# Substitutions in a nanobody designed against ThiS

The target was the bacterial sulfur carrier protein ThiS: MMELTVNGKKQQFENVSNIIDLLNALEIQRDQVAVMVNGDVIRRADHPTTQLHDGDAVEIITIVGGGA

The starting binder was a 118-residue nanobody: QVKLEESGGGLVQAGGSLRLSCAASGRTSRITAMGWFRQTPGKERELVAAIIIVIDETHYADSVKGRFTISRDNAKSTVYLQMNSLKPEDTAVYYCAAQLLGHMDHYWGPGTQVTVSS

In silico complex, binder last:
């Protein structure tokens, strides 16, 4: 069980270790977003290898969020 | 908090061009993405074009690729939509949208009407 702050909201996640796991848990398409972790922009190519840790602040910038 | 104001809409003949502007005011330093959506009566808003500012990446709907260009003024929190080779199918209300750091939801402008006559 991991706690992350995602776009300003604290949430609990099971089975999340990297950015791809987080995006899957949130049902977000990988190729339509940008991700920042603790203020650092993470290149899309690095998402599968970027580990997340308890207490991390994650910002997900979507192109289609709120539009549907 | 951010406020968005669109301008540049109007009536244009098919094949013509229009340039939309969206000026953001307020806490604009927190804006992470801006874009344009459009809506016709009875349908949901659809993405037209967006820029993810933090990675300087642009995205377009398939129906507008090669005809529309989104751009941003480096010195201001203003985005533009250059619409060329307009078709009657492009007729819609065009809405500016912005996403801010710490928010999942978009902020929306009031919209500007674009009407393309044949």
């Amino acid at each position: 069980m991991m706690e992350l702050t995602v776009n300003g909201k604290k949430q609990q996640f099971e089975n999340v270790s990297n950015i791809i796991d987080l995006l899957n848990a949130l049902e977000i398409q990988r190729d339509q977003v940008a991700v920042m972790v603790n203020g650092d922009v993470i290149r899309r190519a690095d998402h599968p290898t970027t580990q997340l840790h308890d207490g991390d602040a994650v910002e997900i910038i979507t192109i289609v969020g709120g539009g549907a | 908090q951010v406020k968005l104001e669109e301008s540049g809409g109007g009536l244009v003949q098919a094949g013509g061009s229009l340039r939309l502007s969206c000026a953001a005011s307020g806490r604009t330093s927190r804006i992470t993405a801006m874009g344009w959506f459009r809506q016709t009566p009875g349908k949901e808003r659809e993405l037209v074009a967006a820029i993810i500012i933090v990675i300087d990446e642009t995205h377009y709907a398939d129906s507008v690729k090669g005809r529309f260009t989104i751009s941003r003024d480096n010195a201001k929190s203003t985005v533009y939509l250059q619409m060329n080779s307009l078709k009657p199918e492009d007729t819609a209300v065009y809405y500016c949208a912005a996403q801010l750091l710490g928010h999942m939801d978009h902020y929306w402008g009031p919209g500007t009407q674009v009407t393309v006559s044949s």

The site centred on target residues E59 to V64, which run from a strand towards the C-terminus. Nanobody CDR3 hydrogen-bonded to this stretch and to target N7, while CDR1, CDR2 and framework L47 covered hydrophobic side chains, including target I61, I63 and V64. Numbering is sequential along each chain and follows no antibody scheme.

Every effect reported here was computed from a predicted structure, and nothing was measured. Each mutant was built on and compared with the reference, the best design up to that point.

## 1. H103R and H106Q

Together, H103R and H106Q in CDR3 were predicted to be neutral. Residue 103 kept its hydrogen bond to target N7, made through a backbone atom that arginine also supplies. Q106, like the histidine, only grazed target T62 and I63. The starting design remained the reference.

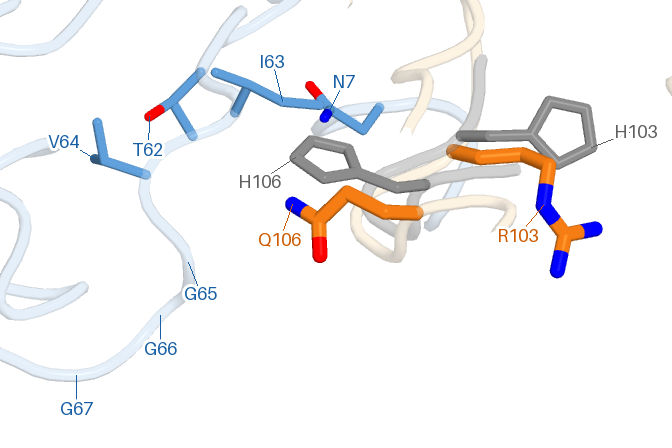
H103R and H106Q near target N7 and T62–G67, with old side chains gray, new ones orange and target residues blue. Throughout, dashed lines are the polar contacts of just the one model drawn; only those that persist from model to model count as bonds in the text.

## 2. G102R

G102R in CDR3 left predicted affinity essentially unchanged and was not kept. The backbone hydrogen bond to target E59 persisted, but arginine formed no salt bridge with that acid. Neighbouring binder H103 lost its bond to target N7 at no evident cost.

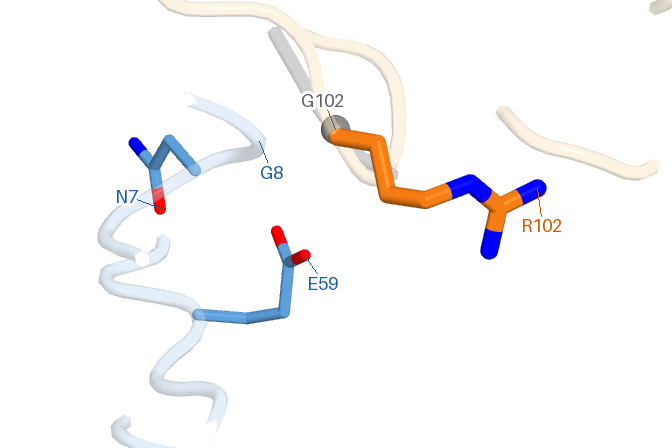
G102R with target N7, G8 and E59.

## 3. Q99W

Q99W in CDR3 had a negative predicted effect and was discarded. Glutamine had hydrogen-bonded to the backbone of target I60 and T62, whereas the mutant could not be placed reliably on the target. A bulky indole probably cannot reproduce the bonding of the slender amide.

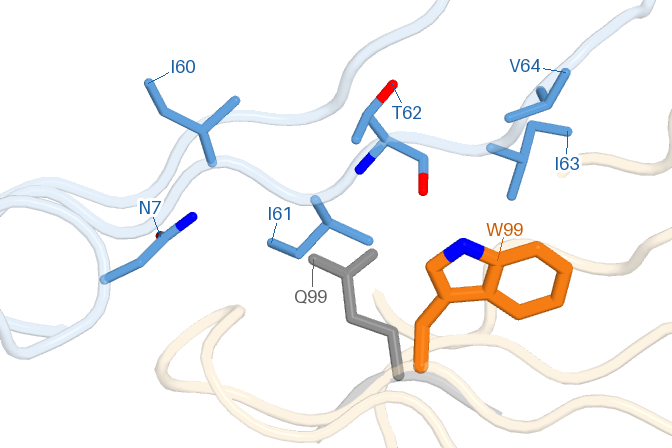
Q99W with target N7 and I60–V64.

## 4. H103E and H106Y

Predicted affinity increased with H103E and H106Y, and this mutant became the reference. E103 retained the backbone bond to target N7. Where histidine had made only glancing contact, Y106 hydrogen-bonded to the target backbone at T62, I63 and G67 and to the T62 side chain, and lay against those residues and A68.

The pose shifted. Binder F37 and L47 reached target G66, and binder A50 reached target V64. In exchange, binder I52 and I55 left target I61 and A34, respectively, and binder E57 lost its salt bridge to target R44. The tyrosine was the likelier source of the gain, although neither substitution was tested alone.

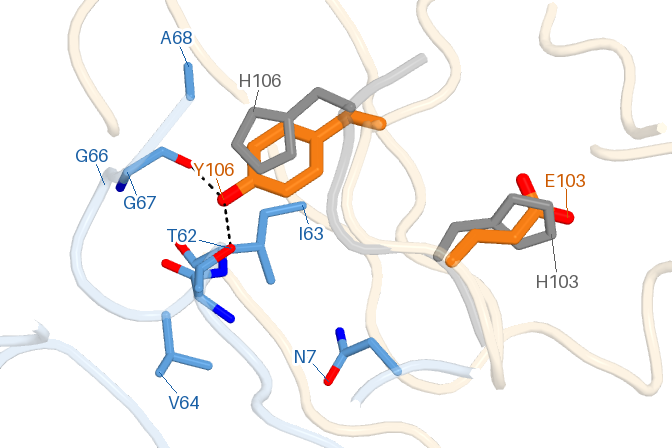
H103E and H106Y with target N7, T62–V64 and G66–A68.

## 5. T32L

The T32L mutant, altered in CDR1, was predicted to bind much more tightly and became the reference. In the shifted pose, threonine had scarcely reached target I61. Leucine rested against target M36 and E59, and binder L47 gained contact with target G65. The longer, nonpolar side chain probably filled space beside the methionine that threonine had left open.

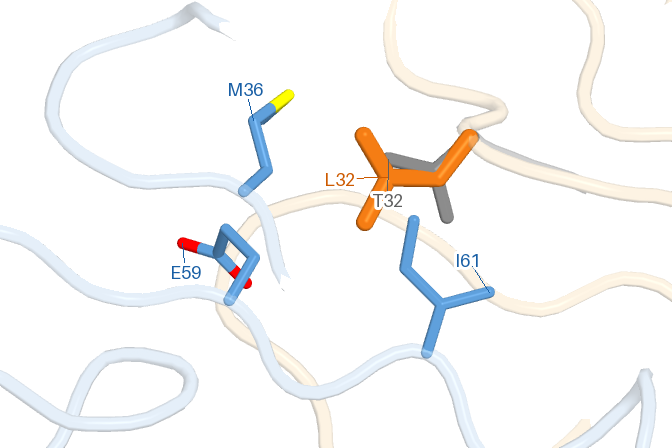
T32L with target M36, E59 and I61.

## 6. I55W

I55W in CDR2 was predicted to be deleterious and was not retained. Isoleucine had contacted target V41, and tryptophan spread further, over A34, M36 and I61. However, binder L32 lost target M36 and binder L47 lost target G65, suggesting that the ring competed for surface that leucine 32 used better.

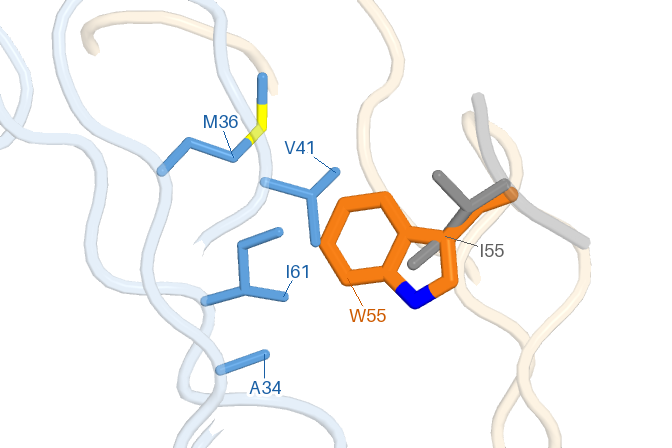
I55W with target A34, M36, V41 and I61.

## 7. L32A and M34L

Combining L32A and M34L in CDR1 sharply decreased predicted affinity, so the reference stood. A32 touched target I61 but no longer M36 or E59, while binder residue 34 remained marginal to target I63. Binder Q99 also lost a hydrogen bond to target T62. Removing the leucine at 32 was the probable cause, though M34L may have contributed.

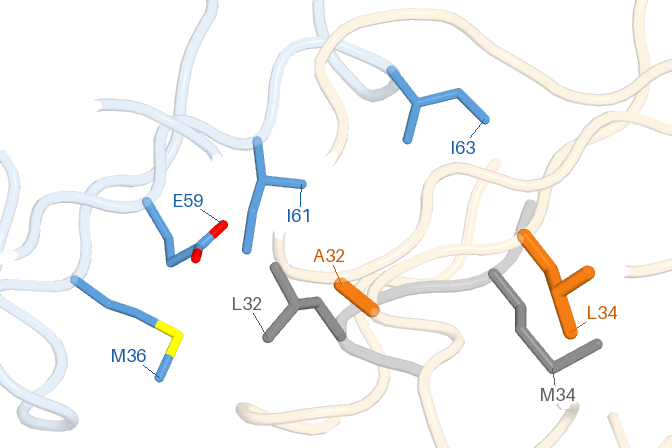
L32A and M34L with target M36, E59, I61 and I63.

## 8. V54Q

The predicted effect of V54Q in CDR2 was positive, and the substitution was carried forward. Valine had only brushed target V41. Glutamine lay against it and hydrogen-bonded to the target backbone at G39 and V41. Its longer reach and terminal amide appeared to suit the exposed peptide groups there.

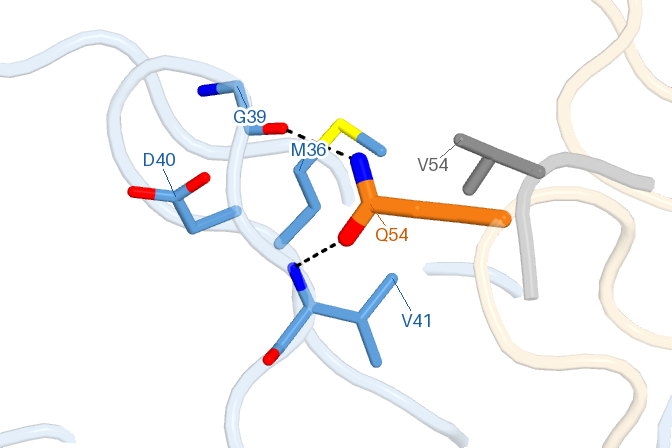
V54Q with target M36 and G39–V41.

## 9. G102Q

G102Q in CDR3 made no appreciable difference to predicted affinity, and glycine was retained. Glutamine added contact with target G8 and preserved the backbone bond to target E59. As with arginine, the main chain seemed to matter more than the side chain.

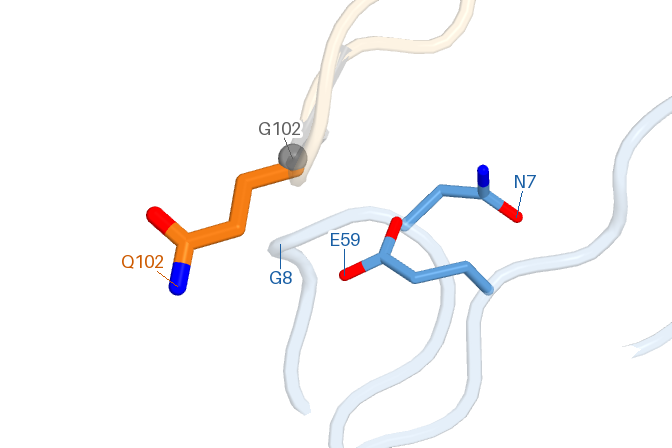
G102Q with target N7, G8 and E59.

## 10. A50M and G102N

With A50M in CDR2 and G102N in CDR3, the nanobody was predicted to bind much more weakly, and both were dropped. N102 kept the bond to target E59 and added one to the target G8 backbone. Alanine 50 had sat against target I63 and V64, but methionine only skimmed target T62. The pose moved, and binder F37 and L47 lost target G66. Since position 102 had tolerated larger residues, crowding by methionine was the likelier explanation.

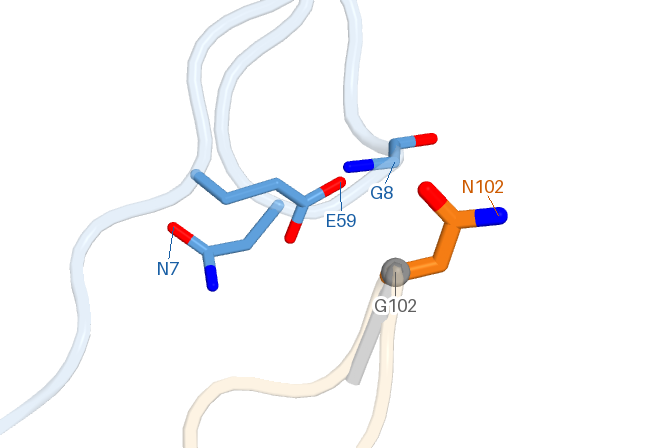
G102N with target N7, G8 and E59.

## 11. I55V and Y106F

I55V in CDR2 with Y106F in CDR3 was predicted to be neutral, leaving the reference in place. Valine preserved the contact with target V41. Phenylalanine lost the tyrosine's hydrogen bonds but covered target T62, I63, G67 and A68. This suggested that ring packing mattered more than the hydroxyl.

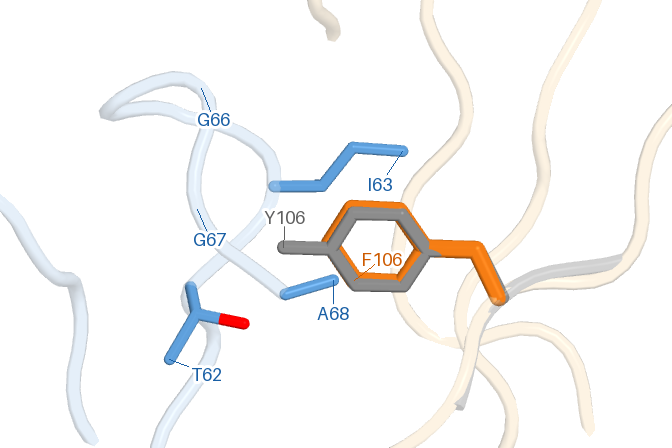
Y106F with target T62, I63 and G66–A68.

## 12. G35H

A large negative effect was predicted for G35H in CDR1, which was rejected. Glycine had lain just at the edge of target I63. Histidine hydrogen-bonded to the target T62 backbone, but the pose shifted, separating binder F37, L47 and A50 from target I63, G66 and V64, respectively. The ring probably took up room that the target needed.

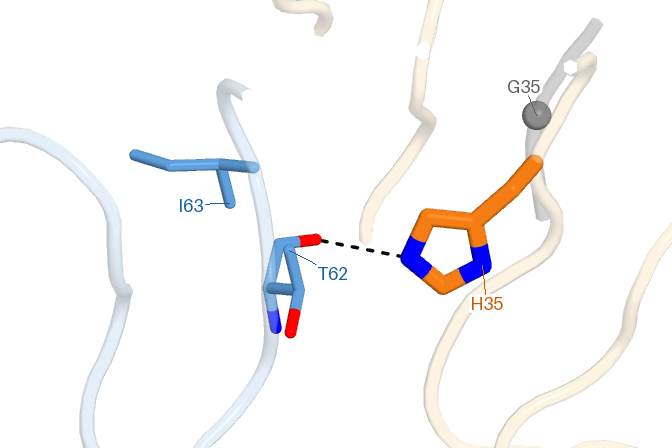
G35H with target T62 and I63.

## 13. L32I

Predicted affinity held steady with L32I in CDR1, and leucine was kept. In this reference, leucine contacted target M36, E59 and I61, and isoleucine retained M36 and I61. An aliphatic side chain of this size appeared sufficient, whatever its branching.

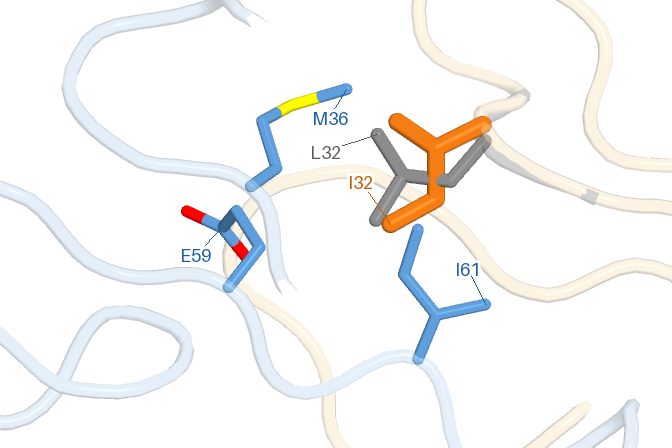
L32I with target M36, E59 and I61.

## 14. T58I and Y106H

T58I in CDR2 and Y106H in CDR3 were jointly predicted to be strongly deleterious and were not adopted. Binder residue 58 had no persistent target contact in either form. H106 hydrogen-bonded to target T62 and I63 but lost G67. The smaller, more polar ring may have covered the target's tail less well, although an indirect effect of T58I could not be excluded.

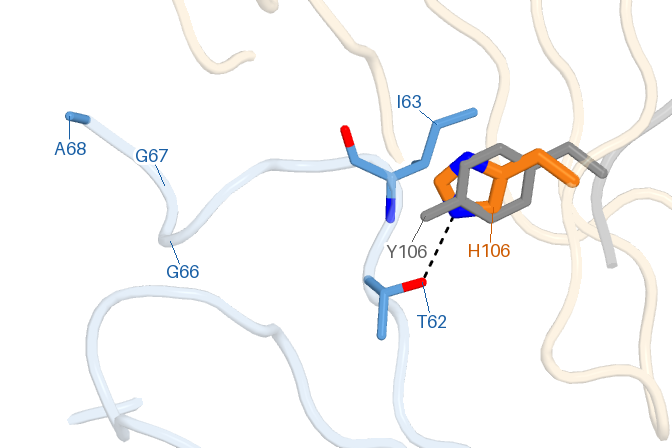
Y106H with target T62, I63 and G66–A68.

## 15. I52R and Y106R

Predicted affinity fell steeply with I52R in CDR2 and Y106R in CDR3, and the reference was unchanged. I52 had contacted target V64, and Y106 target T62, I63 and G67. No dependable binding arrangement emerged for the mutant. Charged side chains plausibly suited this largely nonpolar surface poorly, but their separate effects were unresolved.

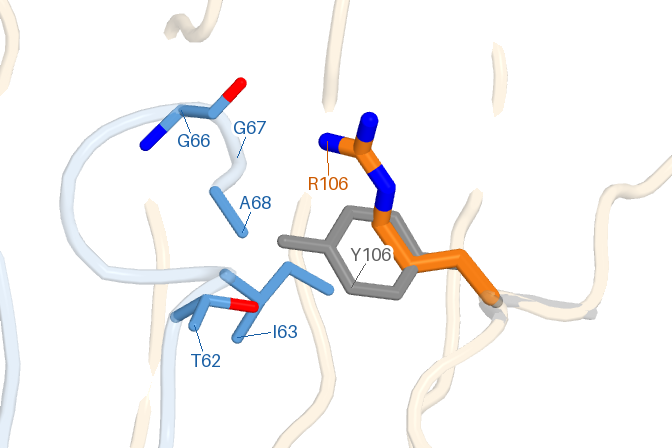
Y106R, with the mutant overlaid on the reference pose, near target T62, I63 and G66–A68.

## 16. A97R and Y106P

The CDR3 pair A97R and Y106P was predicted to weaken binding greatly and was discarded. Alanine had only fringed target I63, whereas R97 hydrogen-bonded to the target T62 backbone. Proline kept none of the tyrosine's contacts, and binder F37, L47 and A50 each lost one. Both the missing ring and the bulk of arginine could have contributed.

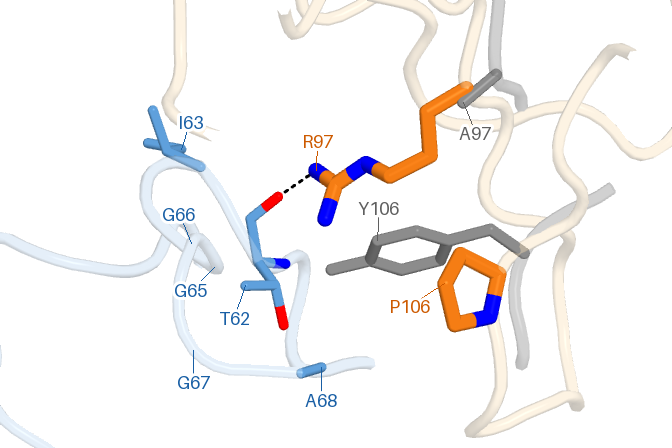
A97R and Y106P with target T62, I63 and G65–A68.

## The best design and what the target favors

The best design was mutant 8, carrying T32L, V54Q, H103E and H106Y: QVKLEESGGGLVQAGGSLRLSCAASGRTSRILAMGWFRQTPGKERELVAAIIIQIDETHYADSVKGRFTISRDNAKSTVYLQMNSLKPEDTAVYYCAAQLLGEMDYYWGPGTQVTVSS

It was predicted to bind far more tightly than the starting nanobody, and its interface was modelled with confidence.

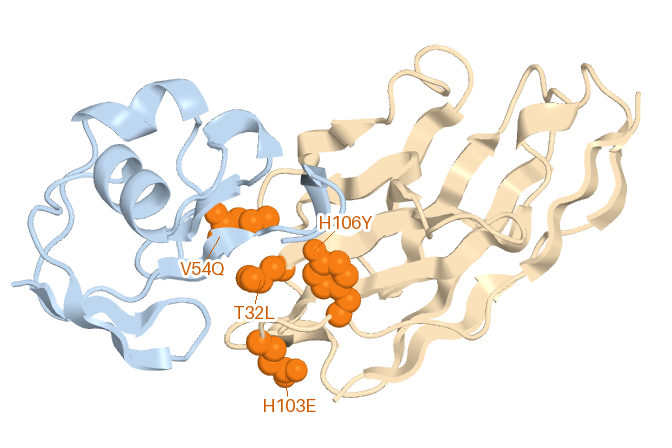
The whole complex, with the target pale blue, the binder pale orange and side chains that differ from the start as orange spheres.

The predictions favored leucine or isoleucine at binder position 32, against target M36 and I61, and tyrosine or phenylalanine at 106, against target T62, I63 and G67. Glutamine suited positions 54 and 99, bonding to the target backbone at G39 and V41 and at I60, T62 and I63, respectively. Binder F37, L47, A50 and I52 formed a nonpolar bed for target I63–G66, which appeared to need small residues at binder positions 35, 50 and perhaps 97. Position 55 accepted a modest aliphatic residue, while 102 and 103 tolerated varied side chains.

The predictions disfavored tryptophan at binder positions 55 and 99 and histidine at 35. Judging from double mutants, they also argued against alanine at 32, methionine at 50, arginine at 52 or 97, and histidine, arginine or proline at 106. Added hydrogen bonds did not compensate when the packing around target I63–G66 was disturbed.